Substitutions in a nanobody designed against pyridoxine/pyridoxamine 5'-phosphate oxidase

The starting design was a 125-residue nanobody, modelled with its three binding loops (CDRs) against a helix and the adjoining surface of pyridoxine/pyridoxamine 5'-phosphate oxidase from Rhodopseudomonas palustris. Every structure, gain, loss and unchanged result described here was computed rather than measured.

Target sequence: MSDPTIRPQSELTPGDFTAAENPFALFAEWLAEANKSEPNDPNAMALATVDPDGLPDVRMVLMKGYDEHGFVFYSHIASQKGRELAANPKAALLFHWKSLRRQIRIRGTVTPVTDTEADAYFATRPKQAQIGAWASKQSQPLESRFAFEQAIAKVTARHLIGDVPRPPGWSGWRITPSRIEFWHDRPFRLHDRIEFRRDTPDHPWTKTRLYP

Starting nanobody: QVQLQESGGGLVQPGGSLRLSCAASGFEFRYYFFSWVRQAPGEGREWVSYISPFGRVTYYADSVKGRFTIARDNVKNTLYLLMDSLKSDDTAVYYCARNYMFFVGDEFRLAVGVWGQGTQVTVSS

A model of the two together, with the target as the first chain:
């Protein structure tokens, strides 16, 4: 089949992820593995926020992208989670990949993405989803499903020709991590945990192996 | 200055083999996904293969499965594409690309952040 010297080399074995030196590279590797093994939604993550009274709040969102500057999801900014993040820009994220017996915990600060970033991501969405983002600006109870379909028809008619622009109230949030923990459980042995920490985004990561 | 430079293209007979290389500089090579993308004359770009930062996950287009192998050397900061059993349909400009993952809904996608200059592969008798 091929020259052995050209074959892909894994820098880690499954139980050897603790040797990783960069959390974003390790995250990318684990996400790519999750994309193959999870039955759906490998990018699903729990998003924890805090309301004005200090009460924790949590829900599932879909991560839409990430890089060394943080992890991004999109939503309407007037949603409950959007209002909570605007008031208290700190969050935690949790990925749980059951098929791999893995978790990733991310904690950090939150900023809005730029308009340029939000426009670029919005443009990647199928036209039907773009139109739905305009229509869903109106809060609707369940018995108003017909009204929602009429709103979609109106938006569709306006954009039959050409590109659909991003609604101003549809945008994204970036969680810039100061802590990232990787956890892997195995049958018949203690699980492995490593945590990466940094004080600010321009500081190097420090890594700590954690006991269960 | 971020750069990707392909090499190893050329003219080859059907059934032959080539090895493409992509030398990377100006960034931390080991942090990124990389892919090979090709463009045949008059056609759009086609994803050929991609590889995760540690090499544990690879993907191949159906048209090249079993014939092409993607590999990376994180010490030398070099991406490879080993092409065996070449066919005339493989004739294209081959680009190295630095990628990151993103999702549309729940569908995995790769975004290209940086393109190489391309190297020509021509398969003809």
């Amino acid at each position: 089949m091929s020259d052995p010297t050209i074959r892909p080399q894994s820098e880690l074995t499954p139980g050897d992820f603790t040797a990783a030196e960069n959390p974003f590279a390790l995250f990318a590797e684990w996400l790519a593995e999750a994309n193959k093994s999870e039955p759906n939604d490998p990018n699903a993550m729990a998003l924890a926020t805090v309301d004005p009274d200090g009460l924790p709040d949590v829900r599932m969102v879909l991560m839409k992208g990430y890089d060394e500057h943080g992890f991004v999801f999109y939503s309407h900014i007037a949603s409950q989670k959007g209002r909570e993040l605007a008031a208290n820009p700190k969050a935690a994220l949790l990925f749980h990949w059951k098929s791999l017996r893995r978790q990733i915990r991310i904690r950090g600060t939150v900023t809005p993405v730029t308009d340029t970033e939000a426009d670029a991501y919005f443009a990647t969405r199928p036209k039907q989803a773009q139109i739905g983002a305009w229509a869903s600006k109106q809060s609707q109870p369940l018995e108003s499903r017909f009204a929602f379909e009429q709103a979609i028809a109106k938006v569709t008619a306006r954009h039959l020709i050409g590109d659909v622009p991003r609604p101003p109230g549809w945008s994204g949030w970036r969680i810039t991590p100061s802590r990232i923990e990787f956890w892997h459980d195995r049958p018949f042995r203690l699980h492995d945990r490593i945590e990466f920490r940094r004080d600010t985004p321009d500081h190097p990561w420090t890594k700590t192996r954690l006991y269960p | 200055q971020v750069q990707l430079q392909e090499s190893g293209g050329g003219l080859v007979q059907p059934g032959g083999s080539l090895r493409l290389s992509c030398a990377a500089s100006g960034f931390e090579f080991r942090y990124y996904f990389f892919s090979w993308v090709r463009q045949a004359p008059g056609e759009g770009r086609e994803w050929v293969s991609y590889i995760s930062p540690f090499g544990r996950v690879t993907y191949y287009a159906d048209s090249v499965k079993g014939r092409f192998t993607i590999a990376r050397d994180n010490v030398k900061n070099t991406l490879y594409l080993l092409m065996d059993s070449l066919k005339s349909d493989d004739t294209a400009v081959y680009y190295c690309a630095r990628n990151y993952m993103f999702f549309v809904g729940d569908e995995f996608r790769l975004a290209v952040g940086v393109w190489g200059q391309g190297t020509q592969v021509t398969v003809s008798s």

Residues are numbered sequentially along each chain, without an antibody numbering scheme. The target helix offered small nonpolar patches at A25, A28 and A32, bordered by the charged E29, E33 and K36. From the binder's CDR2, S52 and the backbones of F54 and R56 hydrogen-bonded to target E29. R56 also formed a salt bridge with target E33, while P53, F54 and V57 lay along the helix. From CDR1, R30 paired with target E21, Y31 rested on N22, and F33 covered A28 and A32.

CDR3 reached further across the target, setting M101 against L31 and Y66, F102 against Y121 and T124, and F103 against L31, P42, N43 and M63. Each variant was made from the working design, the best found up to that point, and compared with it.

The first variant combined S to K at position 52 with F to H at position 108, and came out far behind in the prediction. Serine had bonded to target E29, and phenylalanine had leaned on target N35. The variant could not be placed reliably on the target, so its contacts were unknown and neither substitution could be singled out.

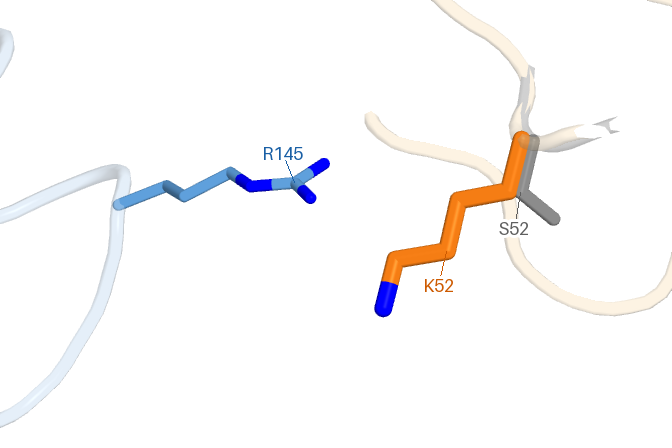
S to K at position 52 near target R145, with the old binder laid onto the new pose, the old side chain gray, the new one orange and the target blue. Each close-up shows one of several predicted models, with close polar atoms joined by dashes; a bond that most other predictions lack is treated as absent in the text.

For V to D at position 104 together with G to W at position 105, the predicted effect was strongly negative. Position 104 stayed marginal. Tryptophan lay against target L62 and K64 and bonded to Y121, replacing glycine's backbone bonds to N43 and K64. The pose shifted and CDR2 lost some packing on the helix, which may have outweighed the new contacts.

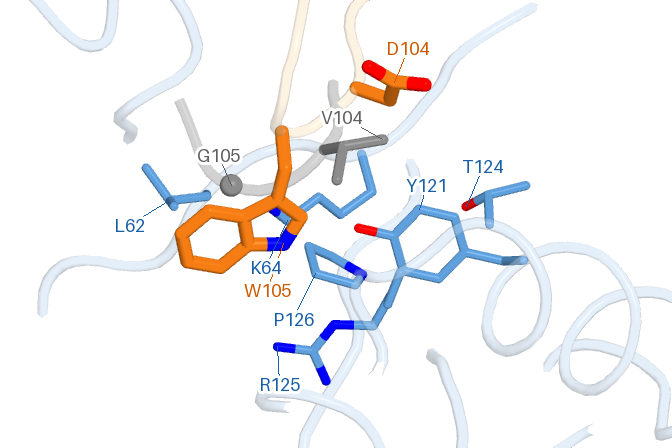
V to D at position 104 and G to W at position 105, with target L62, K64 and Y121.

S to T at position 52 came out about level in the prediction. Threonine kept the hydrogen bond to target E29, suggesting that either small hydroxyl side chain could serve this carboxylate. The working design retained serine.

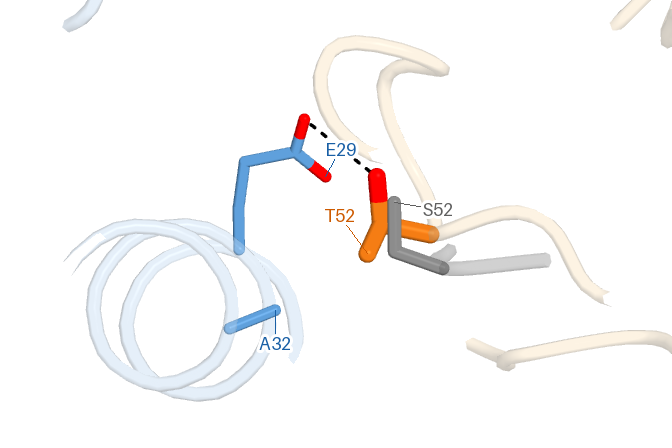
S to T at position 52, beside target E29 and A32.

Changing R to T at position 56 had a slightly negative predicted effect. The backbone bond to target E29 survived, and threonine added hydrogen bonds to E29 and E33. These neutral contacts apparently fell a little short of replacing arginine's salt bridge with E33.

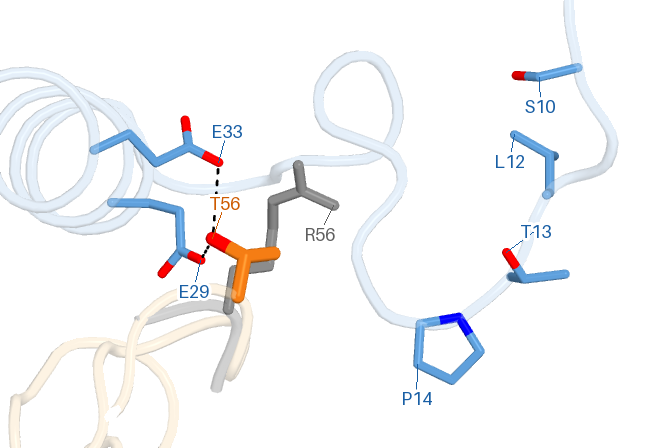
R to T at position 56, with target P14, E29 and E33.

R to L at position 56 came out slightly behind in the prediction. Leucine preserved the packing and backbone bond at target E29 but could not pair with E33. The two replacements together suggested a modest benefit from arginine's charge, despite its closeness to the positive R102 of the target.

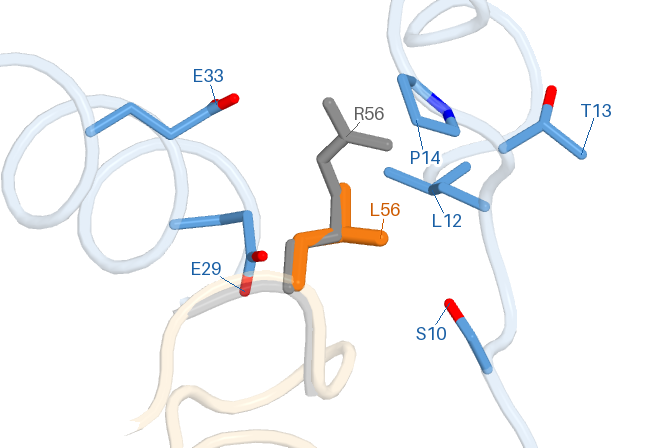
R to L at position 56, with target P14, E29 and E33.

The next variant carried F to Y at position 54 and V to M at position 104, and its predicted effect was negative. Tyrosine kept target A25 and E29 and reached Q9 and L12, but gave up phenylalanine's contacts with A20 and L26. Methionine, like valine, only grazed the target. A hydroxyl may have suited the nonpolar site of the ring poorly, although the substitutions were not separated.

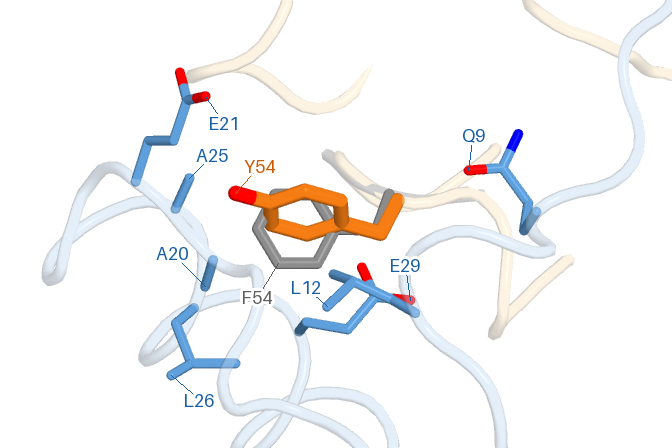
F to Y at position 54, among target L12, A20, A25, L26 and E29.

With G to H at position 55 and V to I at position 104, the design came out far behind in the prediction. Both original residues had made only glancing contact, and no dependable pose emerged for the variant. Glycine permits backbone turns that other residues resist, so CDR2 may have needed it, but this pair could not establish that.

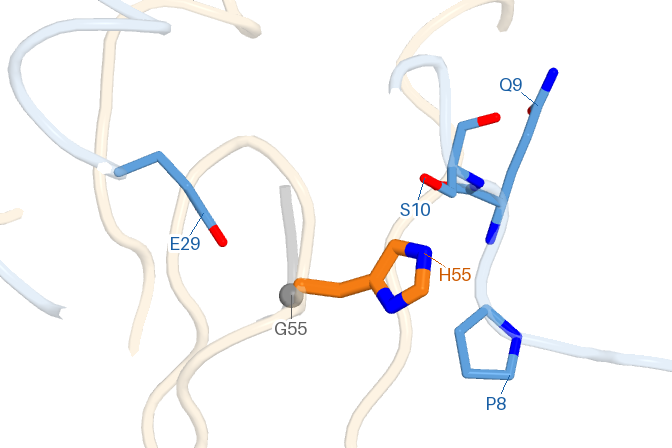
G to H at position 55, with target P8, Q9, S10 and E29.

V to E at position 104, paired with G to D at position 105, had a large negative predicted effect. Glycine's backbone had bonded to target N43 and K64, but the new placement was too uncertain for contacts to be read. Added acids directly before the binder's own D106 and E107 may have unsettled the loop.

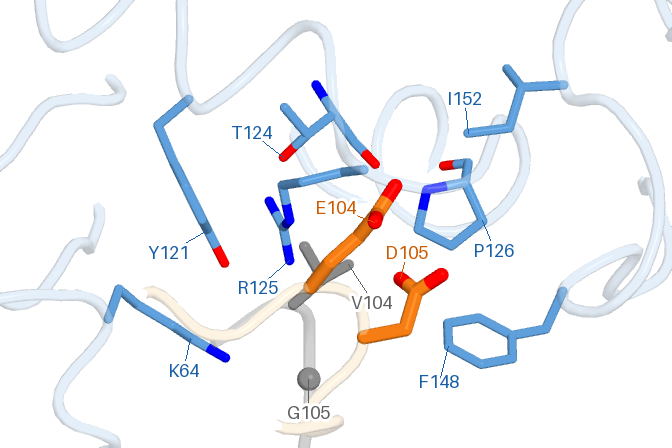
V to E at position 104 and G to D at position 105, with target K64, Y121 and R125.

Y to D at position 31 came out ahead in the prediction and entered the working design. Where tyrosine had only rested on target N22, aspartate hydrogen-bonded to it and also touched A25. A short acceptor plausibly matched the asparagine amide better than a bulky ring did. The pose shifted too: binder D106 gained a salt bridge with target K64, while binder F103 lost its backbone bonds to K64 and Y121, so the benefit need not have been purely local.

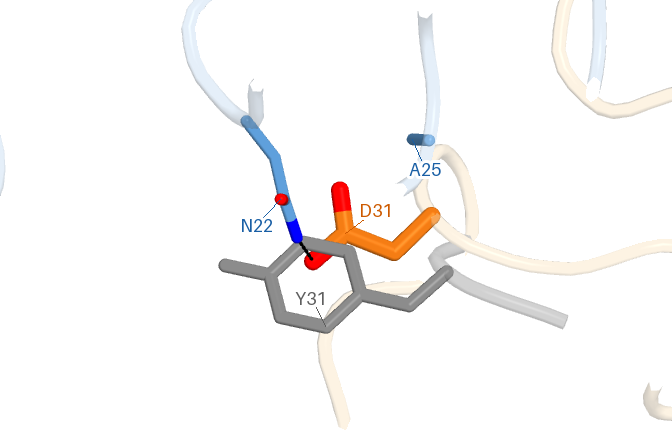
Y to D at position 31, beside target N22 and A25.

The predicted effect of V to D at position 104 alone was neutral, and valine stayed. It had no lasting target contact in this design, and aspartate merely brushed target T124. Although the pose moved, the position seemed peripheral enough to accept a charge.

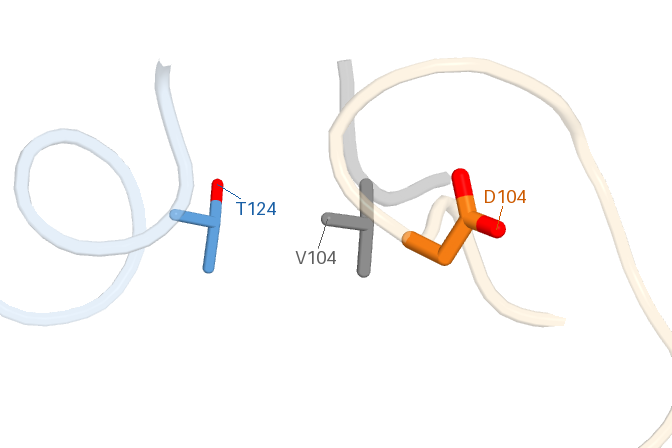
V to D at position 104, near target T124.

A variant with F to W at position 33 came out far behind in the prediction. Phenylalanine had covered target A28 and A32, whereas tryptophan kept only A32, and the salt bridge from binder D106 to target K64 disappeared. Alanines leave a shallow surface close to the helix backbone, and the larger ring probably could not sit there without disturbing other contacts.

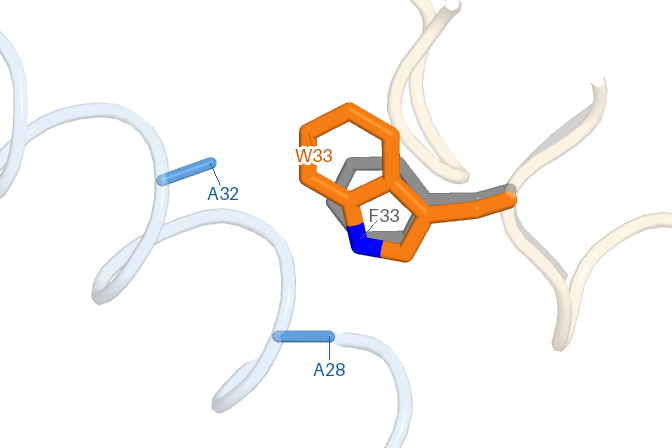
F to W at position 33, with target A28 and A32.

Substituting G to K at position 105 left the prediction about unchanged and was not carried forward. Glycine's backbone bonds, by then to target K64 and Y121, gave way to lysine packing against target P126. Binder D106 lost its salt bridge, while binder R56 gained contacts with target E11. The exchanges appeared to balance, indicating that glycine was not indispensable.

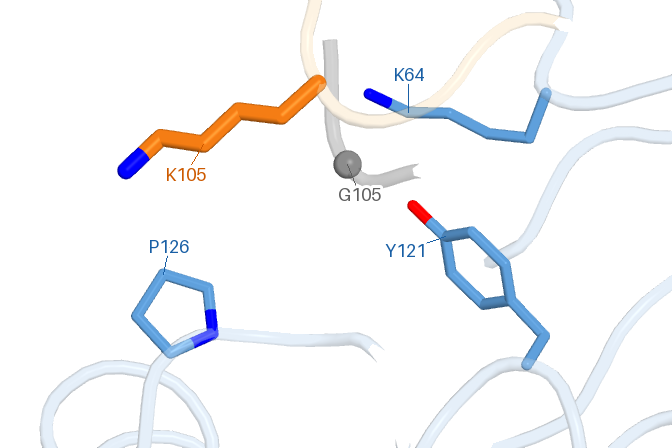
G to K at position 105, with target K64, Y121 and P126.

For G to D at position 105, the predicted effect was negative. Aspartate replaced glycine's backbone bonds with a salt bridge to target K64, but binder D31, F33 and M101 lost their packing on target A25, A28 and L31, respectively. An attractive local charge pair seemed not to make up for a poorer fit along the helix.

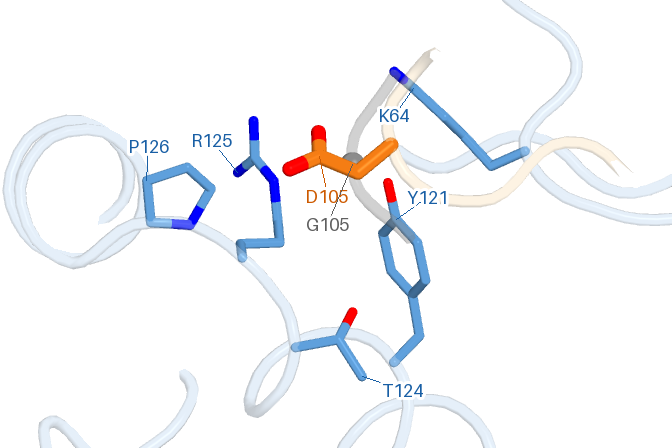
G to D at position 105, with target K64, Y121 and T124.

With F to I at position 102, the variant came out ahead in the prediction and became the working design. Phenylalanine had by then lost its steady contact with the target, and the smaller, branched isoleucine made none either. The contacts did not explain the gain.

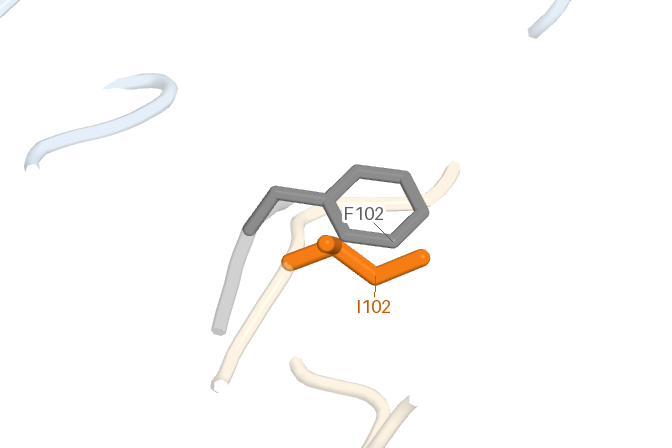
F to I at position 102, with no target residue close enough to be drawn.

V to K at position 57 had a strongly negative predicted effect. Valine had nestled against target A32, E33 and K36, and no trustworthy pose was found with lysine. Although E33 offered a possible partner, a long cation may have fitted badly in a snug site beside the target's own K36.

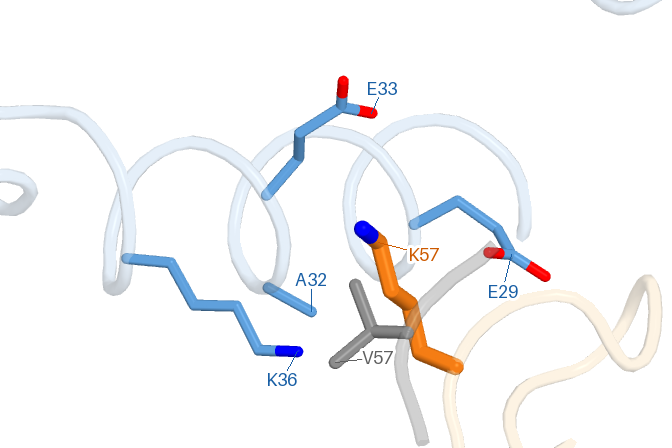
V to K at position 57, with target E29, A32, E33 and K36.

Together, M to A at position 101 and G to M at position 105 came out about even in the prediction, and neither was kept. Alanine gave up the packing on target L31 and only skimmed A28 and Y66. The new methionine lost glycine's backbone bond to target Y121 and scarcely reached T124. Fresh contacts with the target's N-terminal segment may have compensated.

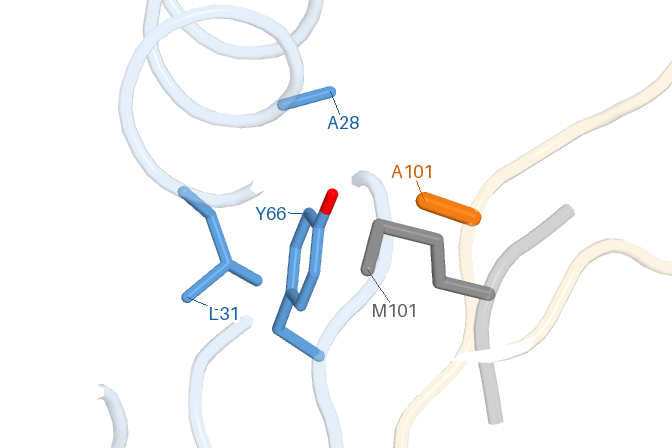
M to A at position 101, with target A28, L31 and Y66.

Y to T at position 100 with M to Q at position 101 gave a slightly positive predicted effect, and both joined the working design. Position 100 had no stable target contact before or after. Glutamine exchanged methionine's packing on target L31 for packing on A28 and Y66, and hydrogen-bonded to Y66 and the backbone of A28. An amide on a chain of similar length offered a plausible explanation, though its contribution was not isolated.

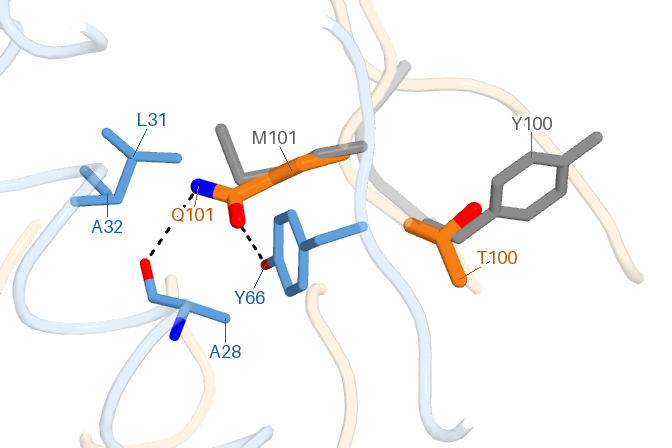
Y to T at position 100 and M to Q at position 101, with target A28, L31, A32 and Y66.

Combining R to T at position 56 with V to M at position 57 put the variant behind in the prediction. Threonine again traded the salt bridge with target E33 for hydrogen bonds, while methionine touched the same target residues as valine. The pose shifted, and CDR3 lost contacts with target K64, Y121 and T124. The missing charge and the added bulk could both have contributed.

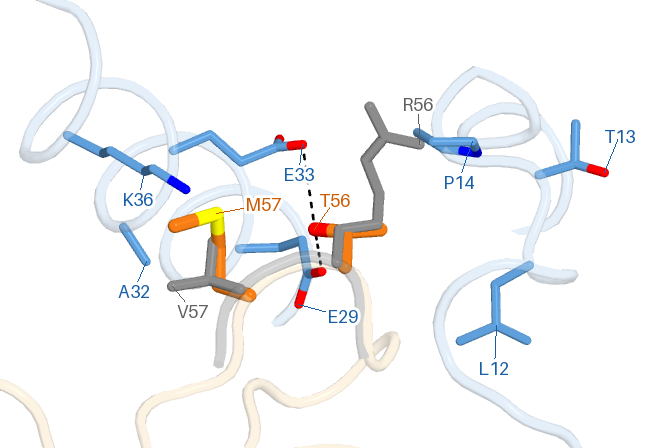
R to T at position 56 and V to M at position 57, along target E29, A32, E33 and K36.

G to D at position 105, made in the updated working design, had a negative predicted effect. Glycine's backbone had bonded to target Y121 and T124, whereas aspartate hardly met T124. As the pose moved, binder V57 lost its packing on target K36, and binder Q101 its packing on target Y66. As before, an acid here appeared to disturb contacts well beyond its own site, and glycine was retained.

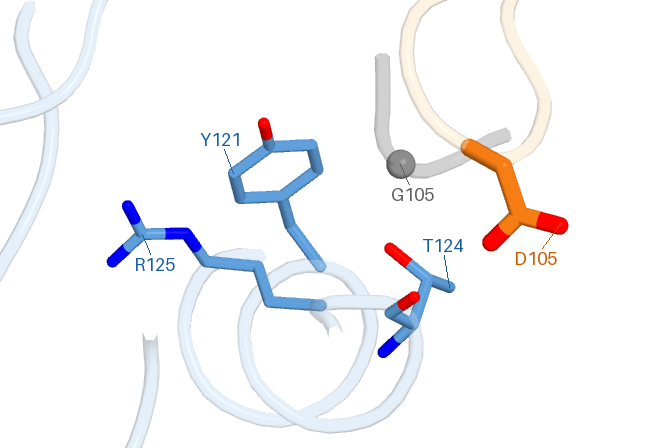
G to D at position 105, with target Y121, T124 and R125.

The best design overall carried Y to D at position 31, Y to T at position 100, M to Q at position 101 and F to I at position 102. It came out far ahead of the starting design in the prediction, and its interface was modelled with moderate confidence.

Final nanobody: QVQLQESGGGLVQPGGSLRLSCAASGFEFRDYFFSWVRQAPGEGREWVSYISPFGRVTYYADSVKGRFTIARDNVKNTLYLLMDSLKSDDTAVYYCARNTQIFVGDEFRLAVGVWGQGTQVTVSS

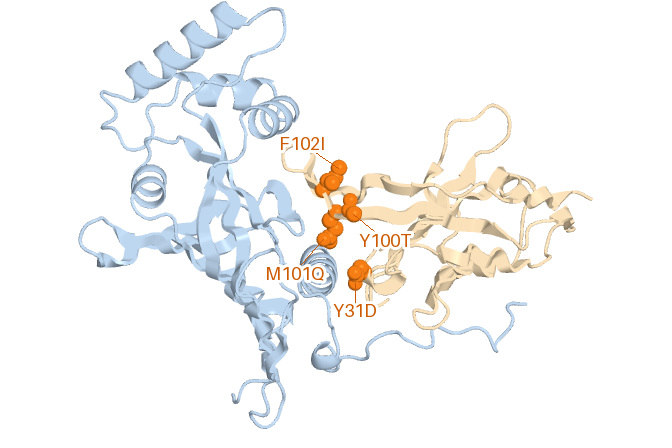
The whole final complex, with the target pale blue, the binder pale orange and the side chains that differ from the start as orange spheres.

The predictions favored a binder that fitted closely along the target helix from A25 to K36 and satisfied the polar groups around it. On the binder, this meant phenylalanine at position 33 over the alanines, phenylalanine at 54 against the patch around target L26, and a compact valine at 57. The preferred polar partners were aspartate at 31 for target N22, serine or threonine at 52 for E29 and, by a small margin, arginine at 56 for E33. In CDR3, the favored design placed Q101 against target A28 and Y66, a slight gain seen only together with T100, while F103 and D106 met target K64. Isoleucine was preferred to phenylalanine at 102 without an evident contact to account for it.

The clearest things to avoid, by these predictions, were tryptophan at binder position 33, lysine at 57 and aspartate at 105, although 105 tolerated lysine and 104 tolerated aspartate. Lysine at 52, tyrosine at 54, histidine at 55 or 108, methionine at 57 and tryptophan at 105 were suspect, but were tried only alongside other substitutions. A new hydrogen bond or salt bridge was no assurance of a predicted gain, particularly when packing along the helix was lost with it.